The target is a DUF6968 domain-containing protein from Nocardia: MAGWNQLFIAQRELRRGPGSPILVSIGLPYKVDSSTWRAPVRIEGIQDDDPFDEAASGSDSVEALINSLKLIAAVTDSWNVDNSITWNDKTDLGFSPS

The starting antibody Fv, with its heavy chain (HC) and light chain (LC) each numbered sequentially: VH: EVQLVESGGGLVKPGGSLRLSCAASGFDFEYQWMHWVRQTPEKRLEWVATISHDGGSTYFPDSVKGRFTISRDNAKNSLYLQMNSLRAEDTAVYYCARGLPGSPYMPSSELDVWGQGTTVTVSS VL: DIVMTQTPLSLSVTPGQPASISCKSSQRPLRIGDYFRFNWYLQKPGQSPQLLIYYVIALASGVPDRFSGSGSGTDFTLKISRVEAEDVGVYYCMQEVDSRLTFGGGTKVEIK

In silico complex, binder last:
């Protein structure tokens, strides 16, 4: 379902073995009301035919983007049970500053 | 500025009918999925109905399916719940709530704005 | 239908101390989106419910960072690192699966 204008502003490719890549995308933040912004998040390829296609909220567009990175980290951590997902051959996927 | 105001609650006998209204302001109502959630006297929260942004899809739990109907009028920024064949267990405070979808056309369970509620009492 | 079970039913906390609330669902959704359609709500005395946390871990707008959420399998947790007087109320978890929304039974938090 692509029920809205998907303008991705950032993407990262992750790998799980020799198969198709996992694609992590962040969309252009949009305003919902005077105090609420949302930043779209799409993660595809973790499970076949099961993209994560949601959004994170913030009080401004920057906070929404920060929260989108936290959401991405939570999703990838929850579905990376065997630590088989890598970024540039590393198991640290780079979404959670340490 | 974002506001939902419910109305139409009252006392009704078992088997009766009641229509609730929810007036929305401060946001683009026509892009948002809307929900009804009720709170029983025991303080349990129970989902009652969901309607898509354009009214094309509706969803209900088995406890009210066939008795309740949800509708909306986007020109008037209004949401409605028609309740028929009311039972004592339908006694509750009824809230309307806004869902925040990832896009205007996707369902969402993030109920980020709630009204103040309207009380429905079903009693002999 | 899923069942959401919250523990404890009530909690008295000394101001400044941590609090933890558990919510267990009766089944684990297979789809990633369904798993992450898990929220926490707070109903302060005399008020309507308000969204605290969505997608298991994300703070709603204006919610202070002393609140955090986590989850693993069917077990979800809300933590308050330092309870303040404004945190009093009833906390509810909720998950959406197959277009059906199910709330937990609630946990009342009080200051002692």
């Amino acid at each position: 379902m692509a029920g809205w204008n998907q303008l991705f502003i950032a993407q990262r490719e992750l790998r799980r073995g020799p198969g198709s890549p996992i694609l992590v995308s962040i969309g252009l933040p949009y305003k919902v009301d005077s105090s609420t912004w949302r930043a779209p998040v799409r993660i595809e390829g973790i499970q076949d035919d099961d993209p994560f296609d949601e959004a994170a909220s913030g009080s401004d567009s920057v906070e929404a983007l920060i929260n989108s990175l936290k959401l991405i980290a939570a999703v990838t951590d929850s579905w990376n049970v065997d630590n088989s997902i890598t970024w540039n051959d590393k198991t640290d996927l780079g979404f959670s500053p340490s | 500025e974002v506001q939902l105001v419910e109305s139409g609650g009252g006392l009704v006998k078992p088997g009766g009918s009641l229509r609730l209204s929810c007036a929305a302001s401060g946001f683009d109502f026509e892009y948002q999925w809307m929900h009804w959630v009720r709170q029983t006297p025991e303080k349990r929260l129970e989902w009652v109905a969901t309607i898509s942004h354009d009214g094309g899809s509706t969803y209900f739990p088995d406890s009210v399916k066939g008795r309740f109907t949800i509708s909306r009028d986007n020109a008037k920024n209004s949401l409605y719940l028609q309740m028929n064949s009311l039972r004592a267990e339908d006694t509750a405070v009824y809230y309307c709530a806004r869902g925040l979808p990832g896009s205007p056309y996707m369902p969402s369970s993030e109920l980020d704005v709630w009204g103040q509620g309207t009380t429905v009492t079903v009693s002999s | 239908d899923i069942v959401m079970t919250q523990t404890p039913l009530s909690l008295s906390v000394t101001p400044g101390q941590p609090a933890s609330i558990s919510c267990k669902s009766s089944q684990r959704p297979l789809r990633i989106g369904d798993y992450f359609r898990f929220n926490w709500y707070l109903q302060k005395p005399g008020q309507s419910p308000q969204l605290l946390i969505y997608y298991v871990i994300a703070l709603a707008s204006g919610v202070p960072d002393r609140f955090s959420g986590s989850g693993s399998g069917t077990d979800f947790t809300l933590k308050i690192s330092r309870v303040e007087a404004e945190d009093v109320g009833v906390y509810y978890c909720m998950q959406e699966v197959d277009s059906r929304l199910t709330f937990g039974g609630g946990t009342k938090v009080e200051i002692k």

All structures and effects of swaps described here are computed predictions, not measurements.

Q: A colleague expects LC Phe36Leu to bind more poorly than the starting design. Does the prediction agree?

A: Yes, predicted binding is far weaker, and the starting design remains the incumbent. LC Phe36, in CDR-L1, rests against target Phe52 and a helical patch of Ala74, Val75, Ser78 and Trp79. With leucine, the antibody cannot be placed reliably. A broad aromatic ring probably covers this mostly nonpolar surface better than a smaller, branched side chain.

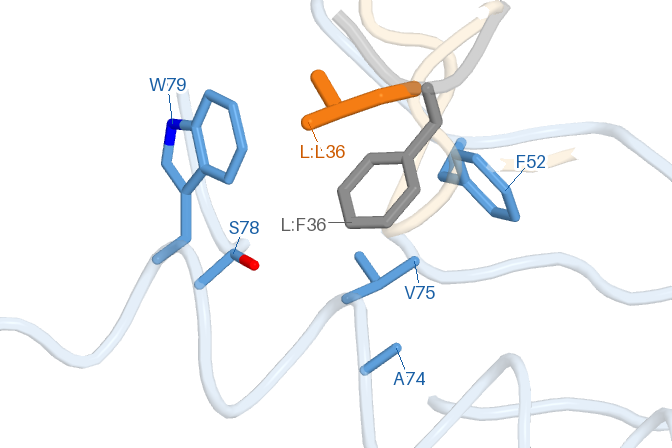
LC Phe36Leu laid onto the earlier pose, with the old side chain gray, the new one orange, and target Phe52, Ala74, Val75, Ser78 and Trp79 blue. Dashes in these pictures mark polar contacts in a single prediction; the text follows the consensus of the predictions, so the two can differ.

Q: Would LC Gly33Lys be a step backward?

A: No, it is a predicted step forward and becomes the incumbent. The CDR-L1 glycine only grazes target Phe52 and Glu54, whereas lysine lies against target Asp50 and Phe52 and forms a salt bridge with Asp50. A long, positively charged side chain seems to suit this mix of aromatic and acidic residues. Nearby, LC Ile32 trades a backbone hydrogen bond with target Asp50 for one with Gln47.

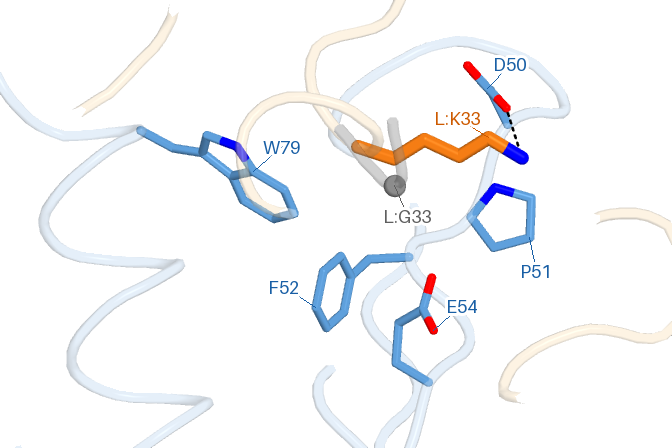
LC Gly33Lys beside target Asp50, Pro51, Phe52, Glu54 and Trp79.

Q: With HC Arg98Tyr + Leu100Lys, does the modelled binder become less sticky?

A: Yes, it is predicted to be much less sticky, so the pair is dropped. In CDR-H3, HC Arg98 forms a salt bridge with target Asp33, and HC Leu100 touches target Val32 and Arg38. The new tyrosine finds no lasting contact, the lysine takes over the bridge, and the pose shifts. Replacing the charge pair is apparently not enough, though neither swap can be blamed alone.

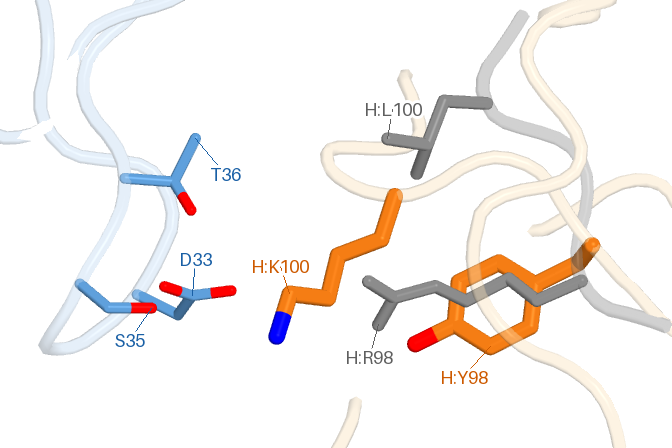
HC Arg98Tyr + Leu100Lys near target Asp33, Ser35 and Thr36, with the old binder laid onto the new pose.

Q: Could LC Lys33Ala boost predicted binding?

A: No, predicted binding falls sharply, and lysine stays. The incumbent's lysine reaches target Asp50 and Phe52, while the alanine variant has no trustworthy pose. A methyl group offers neither lysine's reach and charge nor glycine's backbone freedom, which may explain the drop.

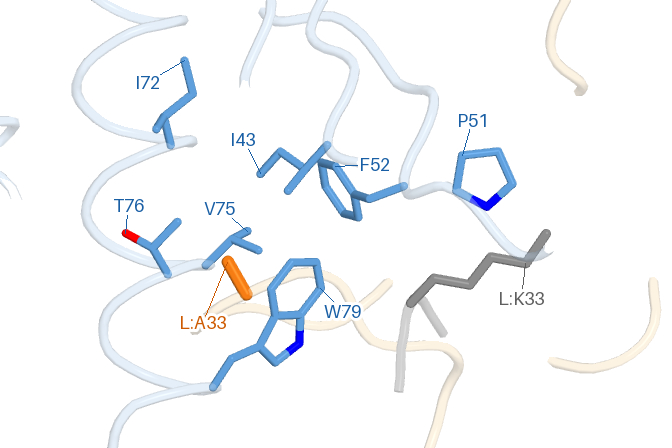
LC Lys33Ala laid onto the earlier pose, near target Pro51, Phe52, Val75 and Trp79.

Q: True or false: HC Phe27Arg strengthens predicted binding.

A: False; computed binding gets far weaker, and the swap is discarded. HC Phe27, in CDR-H1, only brushes target Val32 and Asp33, yet arginine leaves the binding mode uncertain. Such light contacts do not explain the loss. Phenylalanine here often supports an antibody's own loop, a job that a charged residue may do poorly.

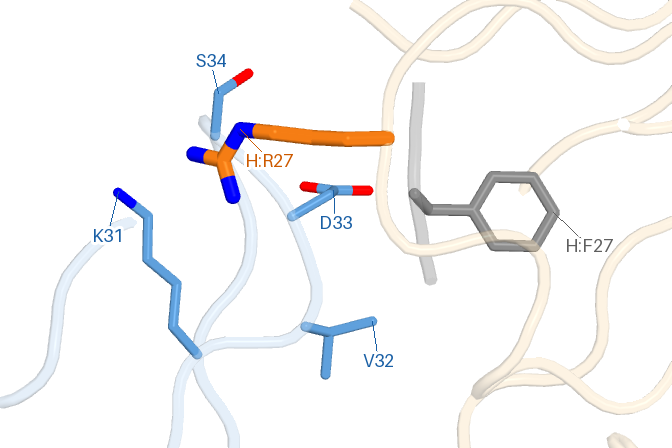
HC Phe27Arg beside target Lys31, Val32, Asp33 and Ser34.

Q: Does LC Phe36Ile gain or lose predicted affinity?

A: It loses predicted affinity, so phenylalanine is kept. In the incumbent, the ring meets target Val75 and Ser78 on the helix, while isoleucine meets only target Phe52. Together with the first round, this suggests that hydrophobicity alone is insufficient and that the ring's size or shape matters.

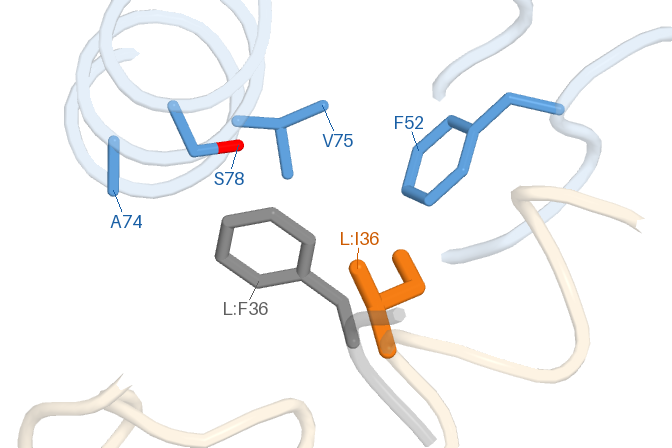
LC Phe36Ile among target Phe52, Ala74, Val75 and Ser78.

Q: My colleague thinks LC Lys33Leu will bind more poorly than the incumbent. Is that the prediction?

A: Yes, by a wide margin, and the incumbent stands. Lysine engages target Asp50 and Phe52, but no dependable complex emerges with leucine. Leucine could in principle lie against an aromatic ring, yet it has no charge to offer the nearby acids. Nonpolar bulk seems a poor substitute.

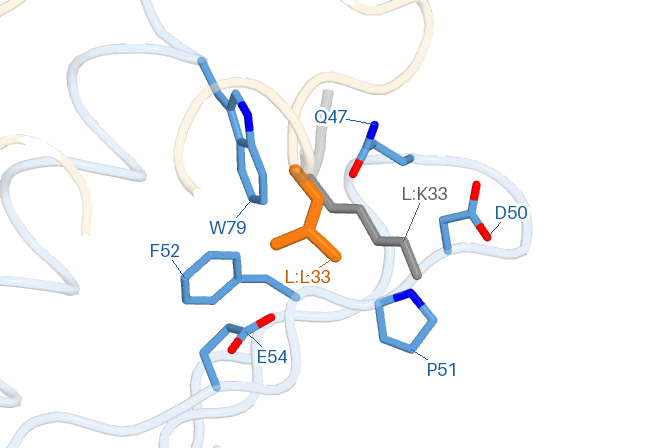
LC Lys33Leu near target Gln47, Asp50, Phe52 and Glu54.

Q: Would HC Leu100Tyr + LC Lys33His set the binder back?

A: Yes, predicted binding worsens greatly, and neither swap is kept. A bulkier ring replaces the leucine beside target Val32 and Arg38, and a mostly neutral histidine replaces the lysine beside target Asp50. The resulting pose is too uncertain to read, and either change could be responsible.

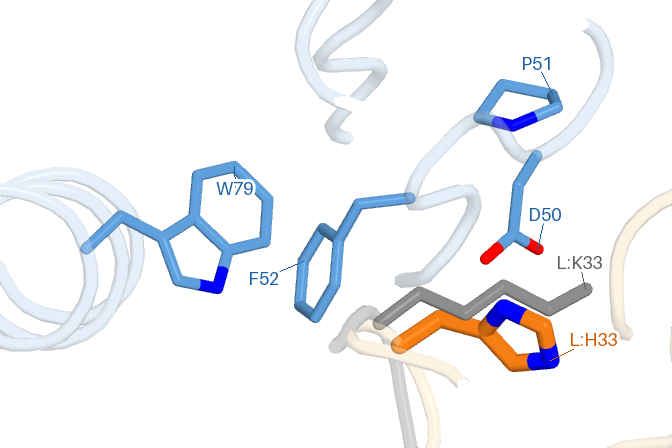
The LC Lys33His swap beside target Asp50, Pro51, Phe52 and Trp79.

Q: Does HC Gly102Asp make the modelled binder less sticky?

A: No, it is predicted to be about equally sticky, so glycine stays. This CDR-H3 glycine skims target Asp53, Glu54 and Ala55. Aspartate presses against the first two but brings its negative charge close to that of Glu54. Added contact and repulsion may roughly cancel.

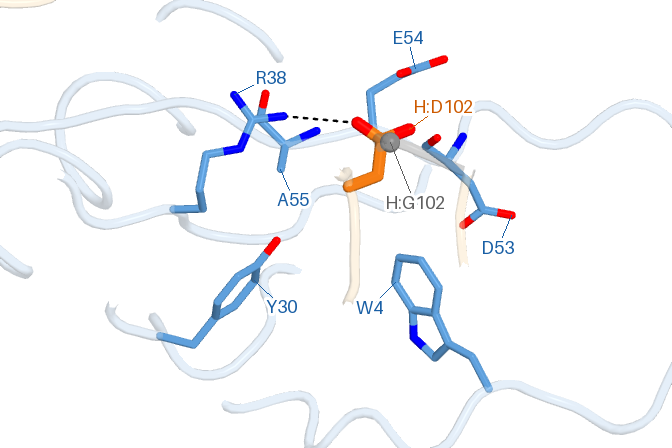
HC Gly102Asp near target Arg38, Asp53, Glu54 and Ala55.

Q: Could HC Arg98Met + LC Tyr54Trp raise predicted affinity?

A: No, predicted affinity drops steeply, and the incumbent holds. Methionine cannot form arginine's salt bridge with target Asp33. Tryptophan, at a framework position, is larger than tyrosine and lacks the hydroxyl that bonds to the backbone of target Ser57. With no credible pose and two simultaneous swaps, the effects cannot be separated.

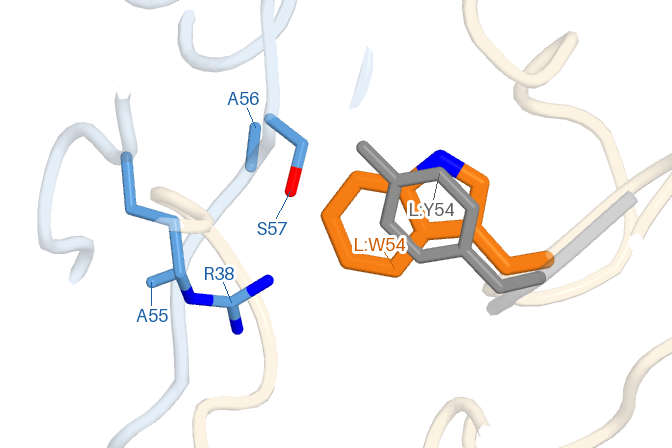
LC Tyr54Trp laid onto the earlier pose, near target Arg38, Ala55, Ala56 and Ser57.

Q: True or false: LC Ile57Leu tightens predicted binding.

A: False; predicted binding is essentially unchanged, and isoleucine remains. In CDR-L2, it touches target Leu71 and Ala74, while leucine keeps only Ala74. This part of the helix seems to accept either nonpolar shape.

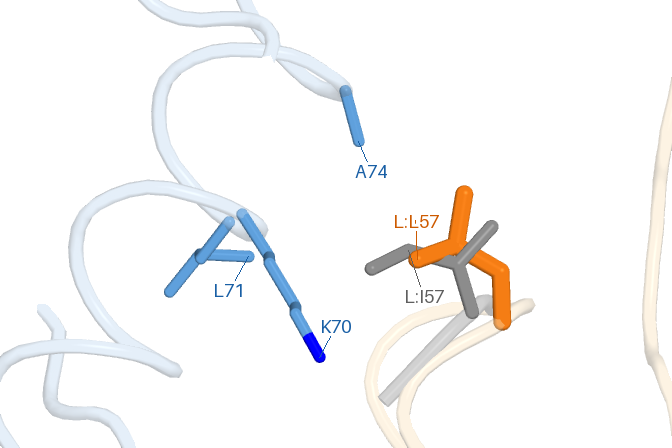
LC Ile57Leu beside target Lys70, Leu71 and Ala74.

Q: Is HC Met106Ser expected to gain or lose affinity?

A: It gains predicted affinity and becomes the incumbent. Neither residue at this CDR-H3 position makes a lasting target contact, so the effect looks indirect. Backbone hydrogen bonds appear from HC Pro101 to target Arg38 and from LC Leu30 to target Gln47, and HC Glu110 bonds to target Ser57. A small polar residue may let the loop settle differently. Meanwhile LC Lys33 loses its contacts with target Asp50 and Phe52, so its salt bridge is evidently dispensable here.

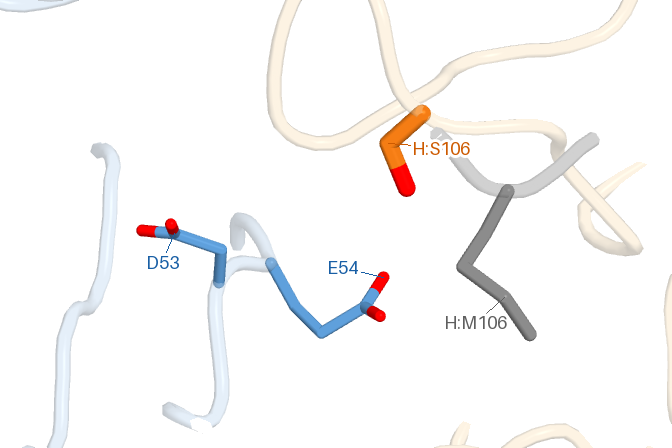
HC Met106Ser with target Asp53 and Glu54.

Q: A colleague suspects that LC Val56Ile + Ala58Ile binds more poorly than the incumbent. Is that so in the prediction?

A: No, it is predicted to bind more strongly, and both swaps carry forward. Neither original CDR-L2 residue holds a target contact, nor does the new LC Ile56. LC Ile58, however, reaches target Asn67 and Leu71, and neighbouring LC Ile57 adds target Lys70. Fuller coverage of the helix is a plausible cause, although this round isolates neither swap.

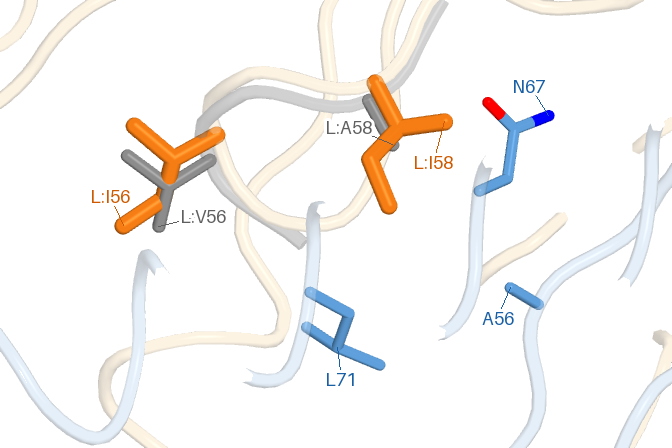
LC Val56Ile + Ala58Ile near target Ala56, Asn67 and Leu71.

Q: Would HC Ser103Tyr + Asp112Asn be a step backward?

A: No, the prediction is more like standing still, and this CDR-H3 pair is not adopted. Tyrosine keeps serine's contact with target Trp4 and adds packing and a backbone hydrogen bond with target Asp53. HC position 112 scarcely reaches target Thr36 with either residue. The extra contacts bring no clear benefit.

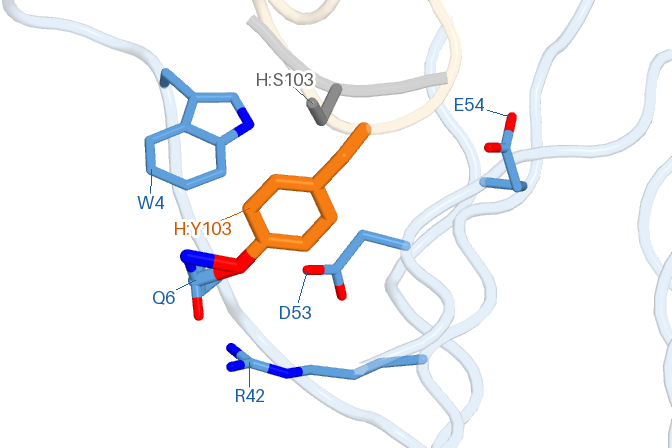
The HC Ser103Tyr swap near target Trp4, Asp53 and Glu54.

Q: With HC Tyr105Asn, is the binder expected to lose stickiness?

A: No, predicted stickiness is comparable, and tyrosine stays. Neither side chain at this CDR-H3 position engages the target steadily, which probably explains the tolerance. HC Ser103 lets go of target Trp4, and LC Lys33 of target Phe52, at no apparent cost.

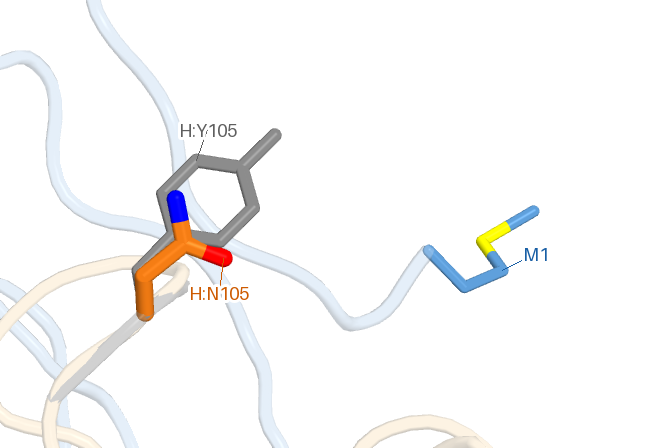
HC Tyr105Asn with target Met1.

Q: Could HC Gly102Asp + LC Lys33Arg boost predicted binding?

A: No, predicted binding stays level, and the incumbent is retained. Where glycine makes only glancing contacts, aspartate now forms a salt bridge with target Arg38 and hydrogen bonds with target Tyr30 and Ala55, but still sits near the like charge of target Glu54. Arginine exchanges lysine's contact with target Phe52 for a salt bridge with that same Glu54. Keeping a long, positive side chain may be why LC position 33 tolerates this change.

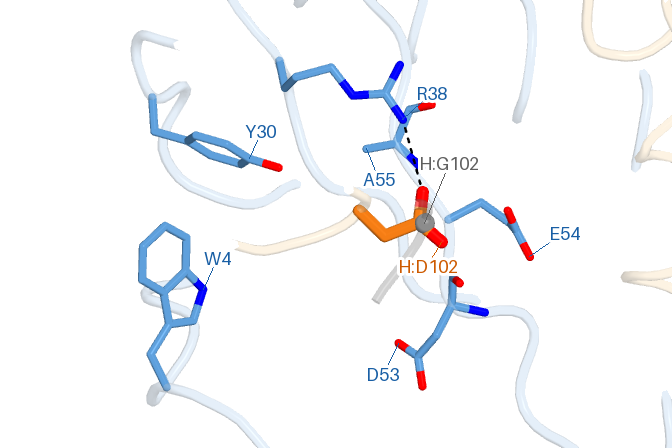
The HC Gly102Asp swap among target Tyr30, Arg38, Glu54 and Ala55.

Q: True or false: HC Pro101Asp + Pro104Tyr strengthens predicted binding.

A: False; computed binding hardly moves, and both CDR-H3 prolines remain. Aspartate preserves the hydrogen bond to target Arg38, as is reasonable for a bond made by the backbone. Tyrosine only grazes target Trp4, where HC Pro104 rests on both Met1 and Trp4. Neither proline ring appears essential.

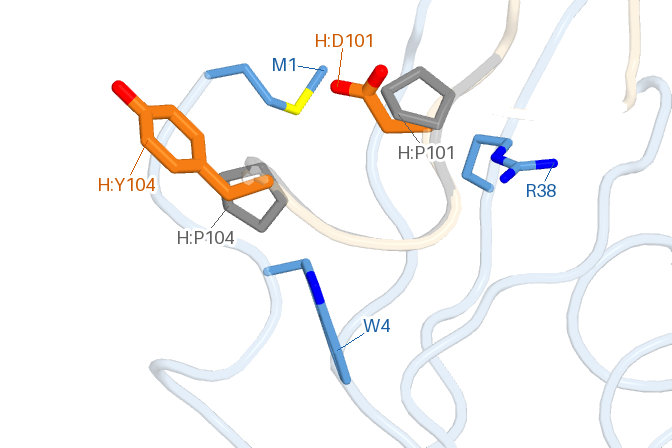
HC Pro101Asp + Pro104Tyr near target Met1, Trp4 and Arg38.

Q: Does LC Tyr54Phe gain or lose predicted affinity?

A: Neither; predicted affinity is about the same, and tyrosine is kept. Removing the hydroxyl costs the hydrogen bond to the backbone of target Ser57, but the ring now lies against that residue. The bond seems to matter little, or the packing makes up for it.

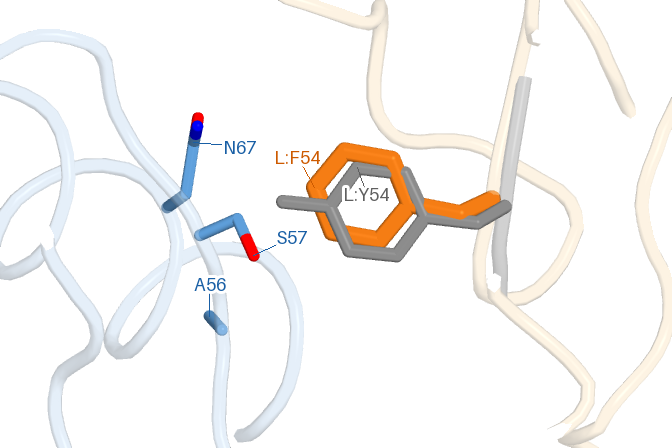
LC Tyr54Phe beside target Ala56, Ser57 and Asn67.

The best design of the series carries HC Met106Ser and LC Gly33Lys + Val56Ile + Ala58Ile. It ranks far above the start, and its interface is predicted with confidence.

Its sequence is: VH: EVQLVESGGGLVKPGGSLRLSCAASGFDFEYQWMHWVRQTPEKRLEWVATISHDGGSTYFPDSVKGRFTISRDNAKNSLYLQMNSLRAEDTAVYYCARGLPGSPYSPSSELDVWGQGTTVTVSS VL: DIVMTQTPLSLSVTPGQPASISCKSSQRPLRIKDYFRFNWYLQKPGQSPQLLIYYIIILASGVPDRFSGSGSGTDFTLKISRVEAEDVGVYYCMQEVDSRLTFGGGTKVEIK

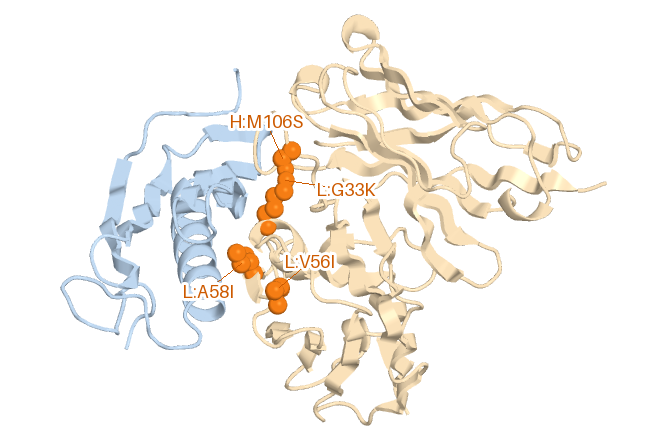
The final complex, with the target pale blue, the binder pale orange and the side chains that differ from the start as orange spheres.

Against this target, the predictions favor a light chain that covers the nonpolar helical surface and meets the neighbouring acids with positive charge. LC Ile32, Tyr35 and Phe36 gather around target Trp79, with the aromatic ring preferred at LC position 36. LC Arg31 and Arg37 pair with target Asp50 and Glu54, and LC position 33 does best with a long, basic residue. LC Tyr55, Ile57 and Ile58 extend the coverage along the helix.

On the heavy chain, the predictions favor keeping Arg98 opposite target Asp33, Leu100 and Glu110 beside target Arg38, and phenylalanine at position 27, with serine preferred to methionine at 106. HC positions 101 to 105 accept the swaps tried without improving, even when contacts are added.

The changes to avoid are branched aliphatic residues at LC position 36, alanine or leucine at LC position 33, and arginine at HC position 27. Replacing HC Arg98 or Leu100 also looks risky, though that evidence comes only from paired swaps.